Scientist: How does a nanobody grip a surface where greasy strands lie beside polar, charged loops? The target is an SHSP domain-containing protein from Holdemania massiliensis.

Target sequence: MPDPNTRLNGEWTLPRTNQDFTIDINKNELILSGRIPETISIQQLSEDVIVINSSFISEIGLYRYELDQDHLLLYPLYRDNPEKGYITVIRPDSE

Starting nanobody: QVQLQESGGGLVQAGGSLRLSCAASGNTFKDLIMGWYRQAPGKEREFVAAITPNGSTAYADSVKGRFTISRDNAKNTVYLQMNSLKPEDTAVYYCASTVGRYWGQGTQVTVSS

Here is the predicted structure of the unmutated complex.
Amino acid sequence: MPDPNTRLNGEWTLPRTNQDFTIDINKNELILSGRIPETISIQQLSEDVIVINSSFISEIGLYRYELDQDHLLLYPLYRDNPEKGYITVIRPDSE
Amino acid sequence: QVQLQESGGGLVQAGGSLRLSCAASGNTFKDLIMGWYRQAPGKEREFVAAITPNGSTAYADSVKGRFTISRDNAKNTVYLQMNSLKPEDTAVYYCASTVGRYWGQGTQVTVSS
Repeated sequence: MPDPNTRLNGEWTLPRTNQDFTIDINKNELILSGRIPETISIQQLSEDVIVINSSFISEIGLYRYELDQDHLLLYPLYRDNPEKGYITVIRPDSE
Repeated sequence: QVQLQESGGGLVQAGGSLRLSCAASGNTFKDLIMGWYRQAPGKEREFVAAITPNGSTAYADSVKGRFTISRDNAKNTVYLQMNSLKPEDTAVYYCASTVGRYWGQGTQVTVSS
């Protein structure tokens, strides 16, 4: 079993939908922010592969990831078309 | 081409069980992350379960505790044991691999109340 990558922890925003969420990879939890917060399972399967047990990012739910500065890049696995690219998730502005 | 062939679907009463199989051909199965997805009429395809080459697993919250994914690398086959089935589990179930072109053709699971 891989050690959890704690750089995944903390607050994130999905810019396409303005959905904020918080990851605690040690607890396998992802909390969607909102009027009624929703807890979703997240699991690290390998050094660079995670599962997010929800379709709020995409229906695939299984991603290779990269951390690049304040960006989390998600590459959906099991693609029909390799040209679909990746999904960017960013840290919220702290202003 | 790499082919995935699902089998084991059918009609079952709520509370029942089914075991789905997915045979892979033309690939190095032992190195692949294998998965199961499902799609009900009028809904988007959703993640069900995945298994890594070394046997680590993950499940959708809706099936955790009821479904078990496993693999047999000698047979190039991945399985989905589905217990305590509910009408909400009714869907076409698709096998997937990290290098496959297709989700497989799918196998229908229908759970009657």

Colleague: It has to cover nonpolar groups without leaving polar ones unpartnered. Every structure and outcome here is computed, and none is measured. Numbering runs sequentially along each chain, and swaps always name binder residues.

Scientist: The start has no reliable pose, so its contacts are unknown. What's the likely effect of Ile33Val in CDR1?

Colleague: Likely a loss in binding. The pose stays uncertain, so no contact explains it.

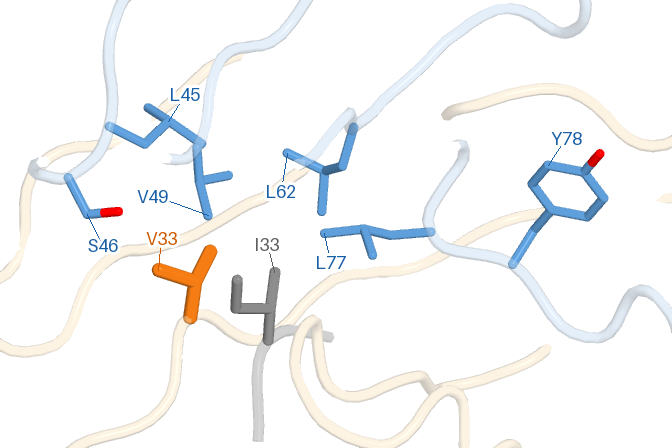
Ile33Val near target Leu45, Val49 and Tyr78, with old side chains gray, new ones orange and target residues blue. Only one of the repeated predictions is pictured each time, with dashes for its possible hydrogen bonds; only those that persist from model to model count as bonds in the text.

Scientist: Does Ser56Asn+Val99Arg, in CDR2 and CDR3, make the starting design stick better?

Colleague: Yes, predicted binding improves, making this the running best. A credible pose appears, with Asn56 against target Met1 and Arg99 lacking a steady partner. Either swap could be responsible.

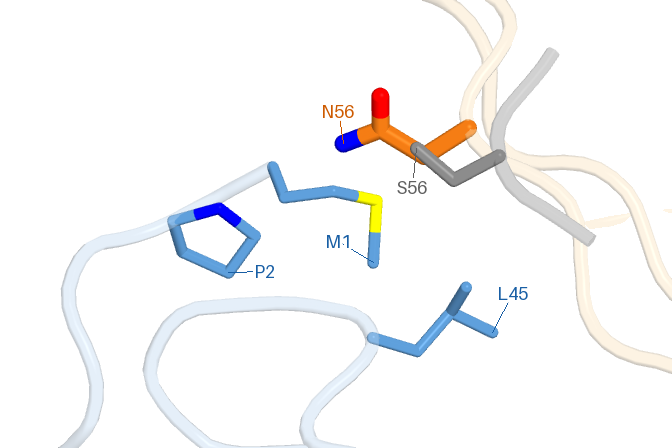
Ser56Asn near target Met1, Pro2 and Leu45.

Scientist: CDR3's Thr98 rests on target Tyr78. Does Thr98Val make a better or a worse binder?

Colleague: Neither; predicted binding stays comparable, and Thr98 remains. Valine lies against target Leu62 and Leu77, perhaps trading one contact for others of similar worth.

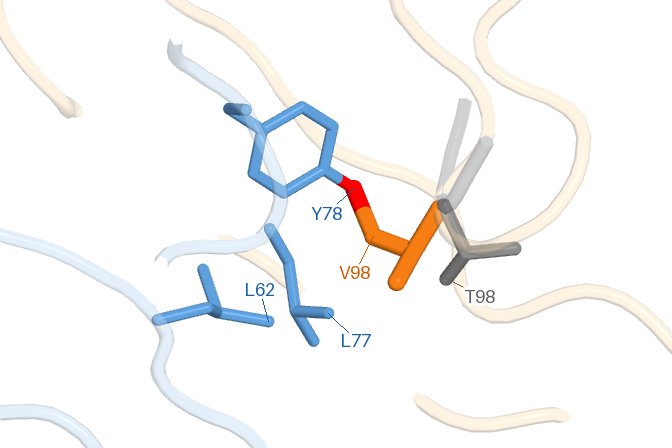
Thr98Val near target Leu62, Leu77 and Tyr78.

Scientist: Does Thr52Leu+Ala96Glu+Gly100Phe outperform the running best? Thr52 in CDR2 meets target Leu45. In CDR3, Ala96 meets target Tyr78, and Gly100 grazes Tyr78 and Arg79.

Colleague: No, it is predicted to underperform badly, with no dependable pose. Burying glutamate against an aromatic ring could be costly, but the swaps can't be separated.

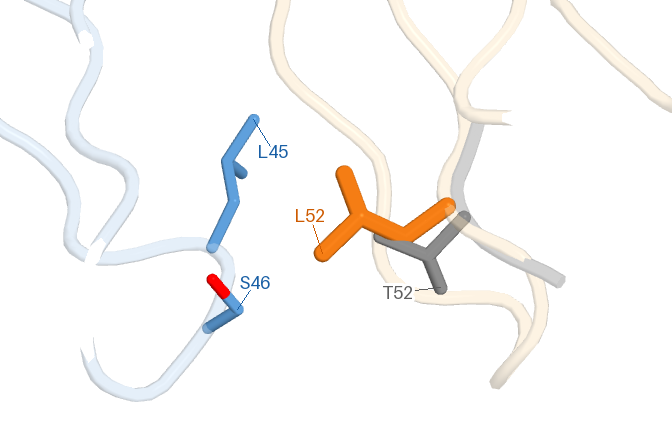
Thr52Leu near target Leu45 and Ser46.

Scientist: Is Ala58Leu+Thr98Asp+Arg101Leu likely to hurt? CDR2's Ala58 touches target Leu45 and Val51, Thr98 touches target Tyr78, and CDR3's Arg101 has no stable contact.

Colleague: Yes, it likely hurts a great deal, and the pose becomes uncertain. Leucine might crowd the strands, or aspartate might bring charge into a nonpolar patch.

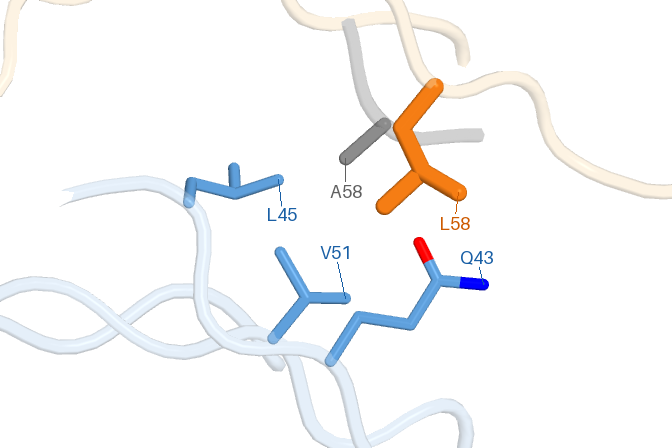
Ala58Leu near target Gln43, Leu45 and Val51.

Scientist: In CDR2, Thr57's backbone hydrogen-bonds to target Gln43. Does Thr57His hurt binding?

Colleague: No, predicted binding is essentially unchanged, so Thr57 stays. Histidine only brushes target Met1 and Leu45, while binder Asn56 gains contact with target Pro2, possibly offsetting the missing bond.

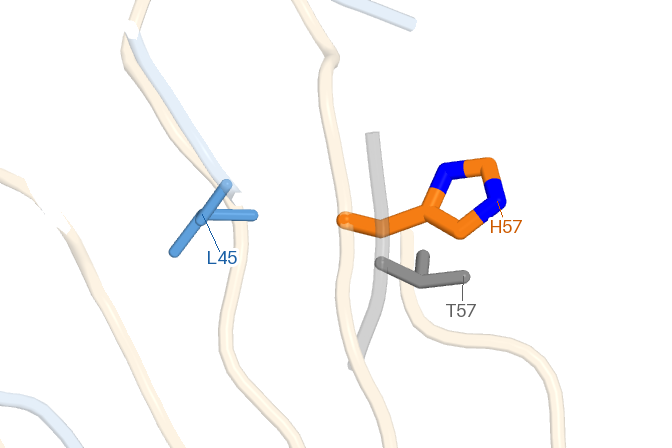
Thr57His near target Leu45.

Scientist: What should I expect from Ile33Val+Ser97Ile+Arg99Thr? Ile33 sits against target Val49, its backbone hydrogen-bonding to target Tyr78. CDR3's Ser97 skims that tyrosine, and Arg99 has no regular partner.

Colleague: Likely a large loss, without a reliable pose. Valine was unfavorable alone earlier, so shortening Ile33 may contribute.

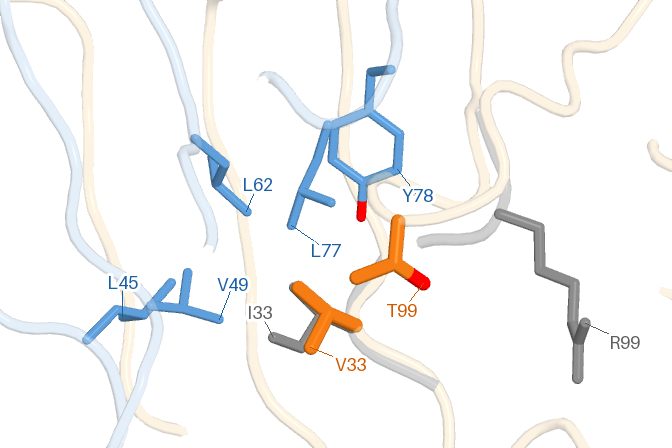
Arg99Thr and Ile33Val, overlaid on the earlier pose, near target Val49, Leu62 and Tyr78.

Scientist: Does Ile33Thr+Tyr59Leu+Gly100Ser bind better? Besides Ile33 on target Val49 and Gly100 near target Tyr78, it alters CDR2's Tyr59, whose backbone hydrogen-bonds to target Asn53.

Colleague: No, predicted binding is far worse, and the placement is unclear. Threonine may be too short and polar for that valine, though the other swaps could matter too.

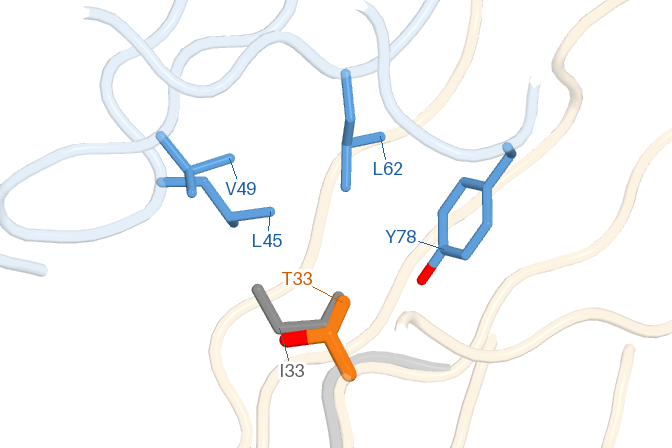
Ile33Thr, overlaid on the earlier pose, near target Leu45, Val49 and Tyr78.

Scientist: Is Ile33Trp+Thr57Trp+Arg99Phe better or worse? It puts rings where Ile33 meets target Val49, Thr57 bonds to target Gln43, and Arg99 sits unpartnered.

Colleague: A much worse binder in the prediction, with no settled pose. The rings may simply be too bulky to fit.

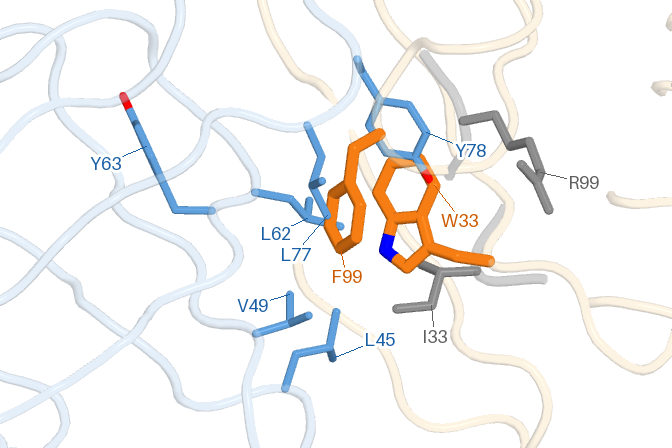
Ile33Trp and Arg99Phe, overlaid on the earlier pose, near target Val49, Leu62 and Tyr78.

Scientist: Does Ile33Val+Ser97Tyr beat the running best? Both old residues contact target Tyr78, Ser97 only faintly.

Colleague: No, it is predicted to fall far short, again without a trustworthy pose. Every replacement of Ile33 so far accompanies a loss, suggesting that its shape matters, though tyrosine could also crowd the site.

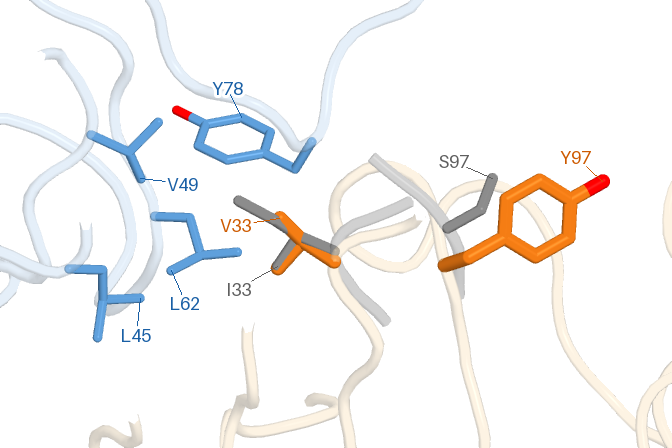
Ile33Val and Ser97Tyr near target Leu45, Val49, Leu62 and Tyr78.

Scientist: Gly100 just reaches target Tyr78 and Arg79. Is Gly100Ala likely to hurt?

Colleague: No, the modelled interaction stays about the same, and glycine is kept. Alanine makes no lasting contact, so its methyl probably neither helps nor obstructs.

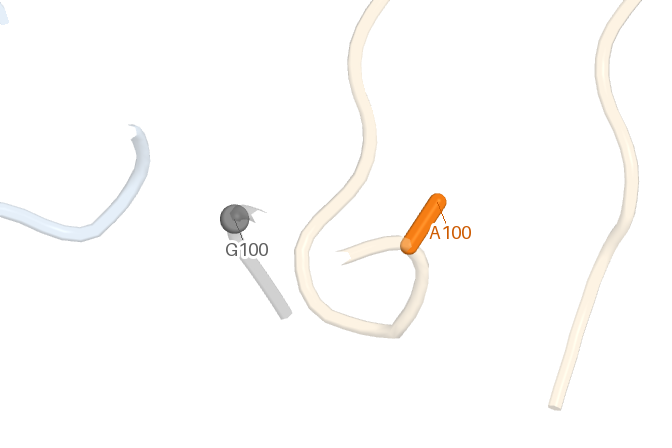
Gly100Ala, with the old binder overlaid on the new pose and no target residue close enough to draw.

Scientist: Does Ala50Val+Asn56Ser+Tyr59Phe hurt? These CDR2 residues contact target Leu62, Met1 and Asn53, respectively.

Colleague: Yes, it hurts predicted binding and leaves the pose in doubt. Restoring serine may undo part of the earlier gain, or valine may crowd target Leu62.

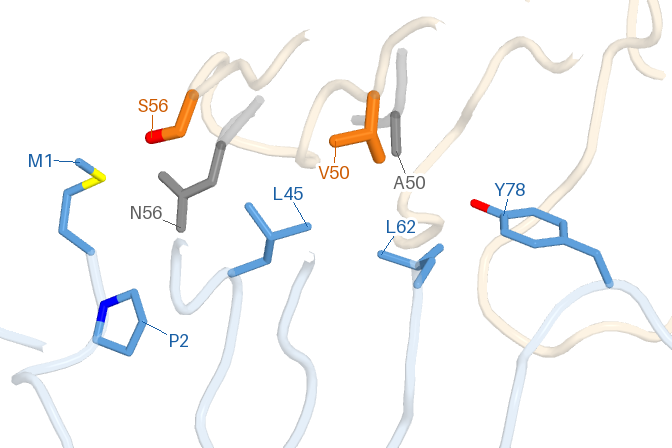
Asn56Ser and Ala50Val near target Met1, Pro2, Leu45 and Leu62.

Scientist: What's the likely effect of Asn56Asp+Ala96Leu+Thr98Pro? Asn56 lies on target Met1, the other two on target Tyr78.

Colleague: Likely no real change, so none is carried forward. Asp56 keeps target Met1, Leu96 has no steady contact, and Pro98 meets target Leu62 and Leu77. Binder Tyr37 gains a hydrogen bond to that Leu62's backbone. Aspartate's resemblance to asparagine and proline's nonpolar ring may explain the tolerance.

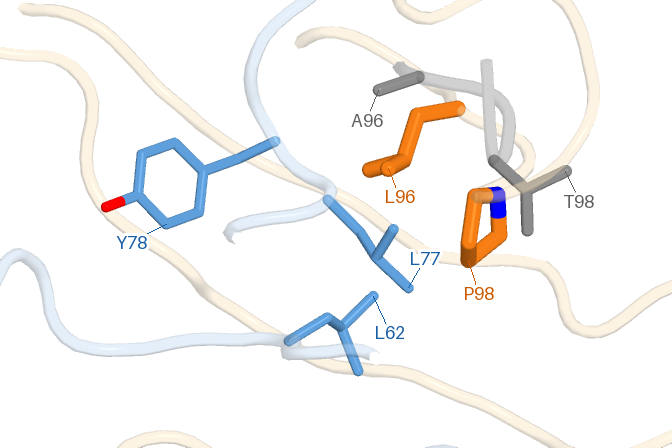
Thr98Pro and Ala96Leu near target Leu62, Leu77 and Tyr78.

Scientist: Does Thr52Val+Asn56Ile improve the grip? The old residues touch target Leu45 and Met1, respectively.

Colleague: No, predicted binding worsens, with no clear pose. Both swaps remove polar groups, which CDR2 may need for hydrogen bonding.

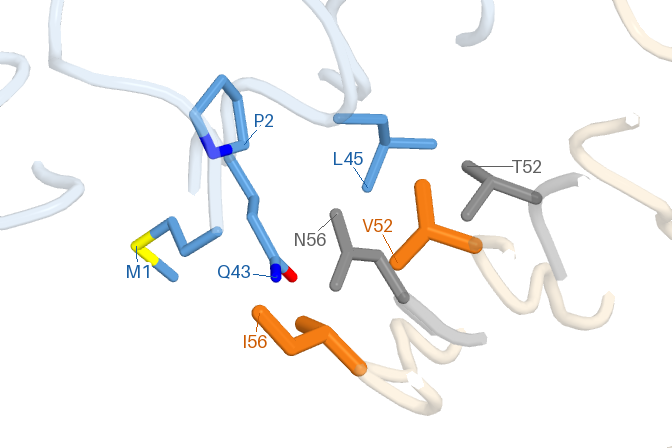
Asn56Ile and Thr52Val near target Met1, Pro2, Gln43 and Leu45.

Scientist: Is Ala50Leu+Tyr59His+Thr98Ile better or worse? The old residues contact target Leu62, Asn53 and Tyr78, in that order.

Colleague: Far worse by prediction, and the pose is unreliable. Position 98 tolerates other nonpolar residues, so crowding at 50 or losing Tyr59 seems more suspect.

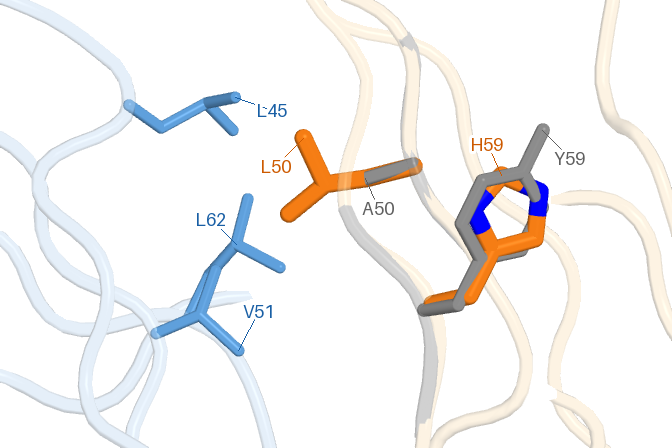
Ala50Leu and Tyr59His, overlaid on the earlier pose, near target Leu45, Val51 and Leu62.

Scientist: Gly35, at the end of CDR1, lightly touches target Tyr78. Does Gly35Leu outperform the running best?

Colleague: No, it is predicted to underperform, with no firm placement. Glycine probably leaves room for the target's ring that leucine would fill.

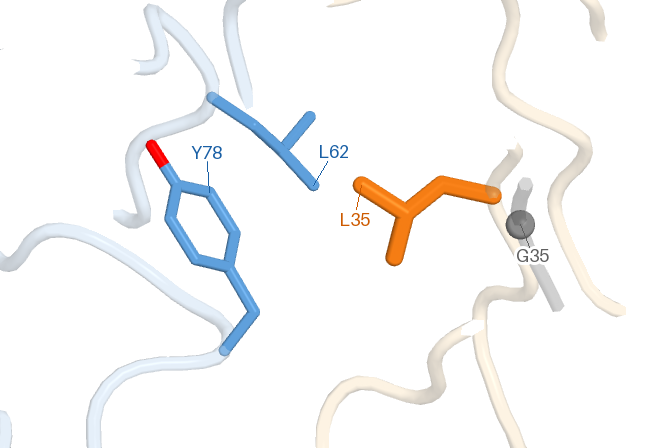
Gly35Leu near target Leu62 and Tyr78.

Scientist: Is Thr57His+Thr98Val+Gly100Phe likely to hurt? Thr57 bonds to target Gln43, Thr98 rests on target Tyr78, and Gly100 skims Tyr78 and Arg79.

Colleague: No, it should actually help, and it becomes the running best. Val98 meets target Leu62 and Leu77, His57 grazes target Met1, Gln43 and Leu45, and Phe100 has no steady partner. Elsewhere, binder Asn56 reaches target Pro2, while binder Lys64 and Arg101 gain hydrogen bonds to target Ser41 and the Arg79 backbone, respectively. The first two swaps were neutral alone, so phenylalanine or the combination may reseat the loops.

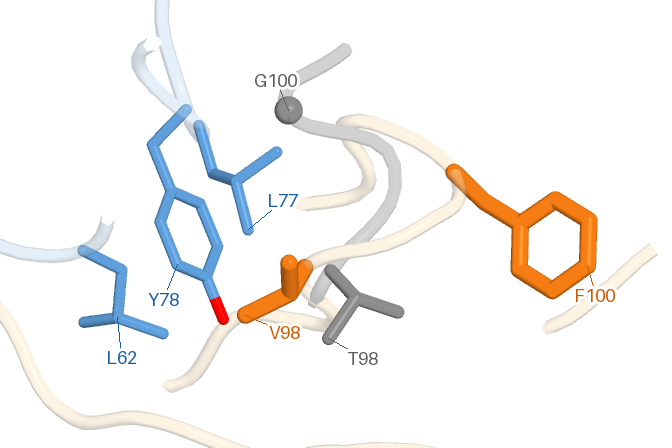
Thr98Val and Gly100Phe near target Leu62, Leu77 and Tyr78.

Scientist: Does Ala50Leu+Asn56Tyr+Arg101Asn hurt? Ala50 touches target Leu62. Asn56 hydrogen-bonds to target Met1's backbone and touches Pro2 and Leu45. Arg101 bonds to the backbone of target Arg79 and Asp80 and lies against Pro82.

Colleague: Yes, predicted binding drops sharply, and no dependable pose remains. Asparagine may be too short to replace arginine's bonds, while the larger residues could crowd the interface.

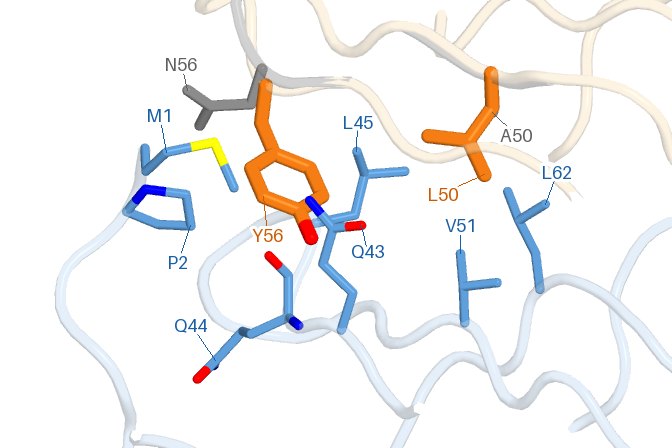
Asn56Tyr and Ala50Leu, overlaid on the earlier pose, near target Met1, Pro2, Leu45 and Leu62.

Scientist: CDR1's Leu32 has no steady target contact. What's the likely effect of Leu32Asp?

Colleague: Likely a large gain, making it the running best. Asp32 has no steady contact either. Binder Ile33 adds target Leu45, binder Asp61 moves its hydrogen bond from target Ser41 to Asn53, and binder Asn56 loses target Pro2. The effect looks indirect, perhaps through CDR1's shape, but the contacts don't establish why.

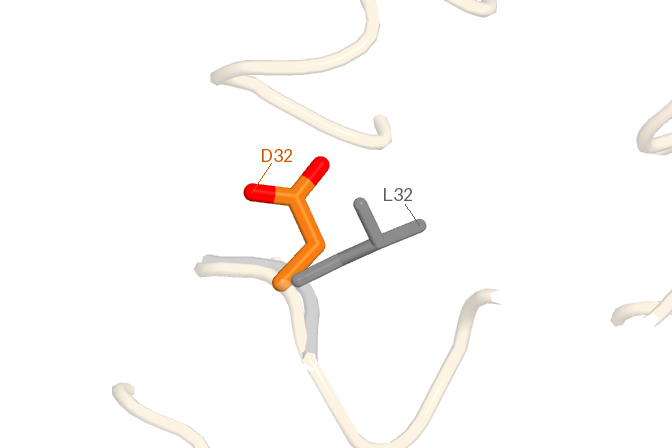
Leu32Asp, with no target residue close enough to draw.

Scientist: Which design comes out best overall?

Colleague: The one carrying Leu32Asp+Ser56Asn+Thr57His+Thr98Val+Val99Arg+Gly100Phe, predicted to bind far better than the start, with a confidently modelled interface.

Final sequence: QVQLQESGGGLVQAGGSLRLSCAASGNTFKDDIMGWYRQAPGKEREFVAAITPNGNHAYADSVKGRFTISRDNAKNTVYLQMNSLKPEDTAVYYCASVRFRYWGQGTQVTVSS

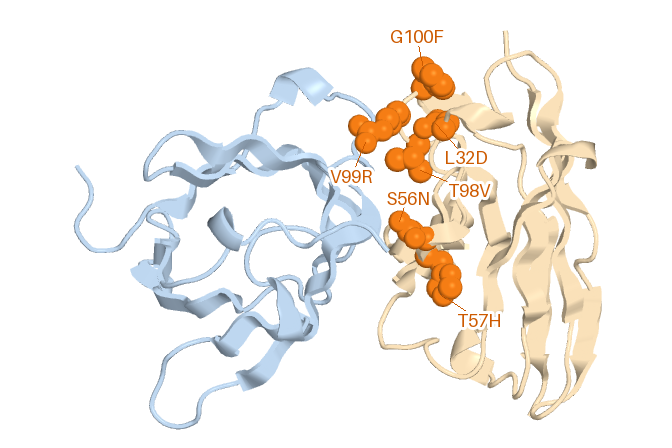
The whole final complex, with the target pale blue, the binder pale orange and side chains that differ from the start as orange spheres.

Scientist: What does this target want from a binder?

Colleague: The predictions favor a close-fitting nonpolar center. Binder Ile33 covers target Leu45 and Val49, and Val98 covers target Leu62 and Leu77. In the framework, Phe47 spans target Val51 and Ile60 through Leu62, while Tyr37, Arg45 and Trp103 lie against target Tyr78. Small residues seem to suit binder positions 35, 50 and 58.

Around that center, they favor polar partners. Binder Asn56 hydrogen-bonds to the backbone of target Met1 and Leu45, and Arg101 to that of target Arg79 and Asp80. Binder Arg99 forms a salt bridge with target Asp48. The backbones of binder His57 and Tyr59 bond to target Gln43 and Asn53, supported by binder Asp61 and Lys64. Aspartate is preferred over leucine at binder position 32, despite lacking a steady contact.

The predictions argue against shortening Ile33 or putting leucine at 35. More tentatively, since those swaps came in groups, avoid bulk at binder positions 33, 50, 58 and 97, nonpolar replacements at 52 and 56, and negative charge at 96 or 98.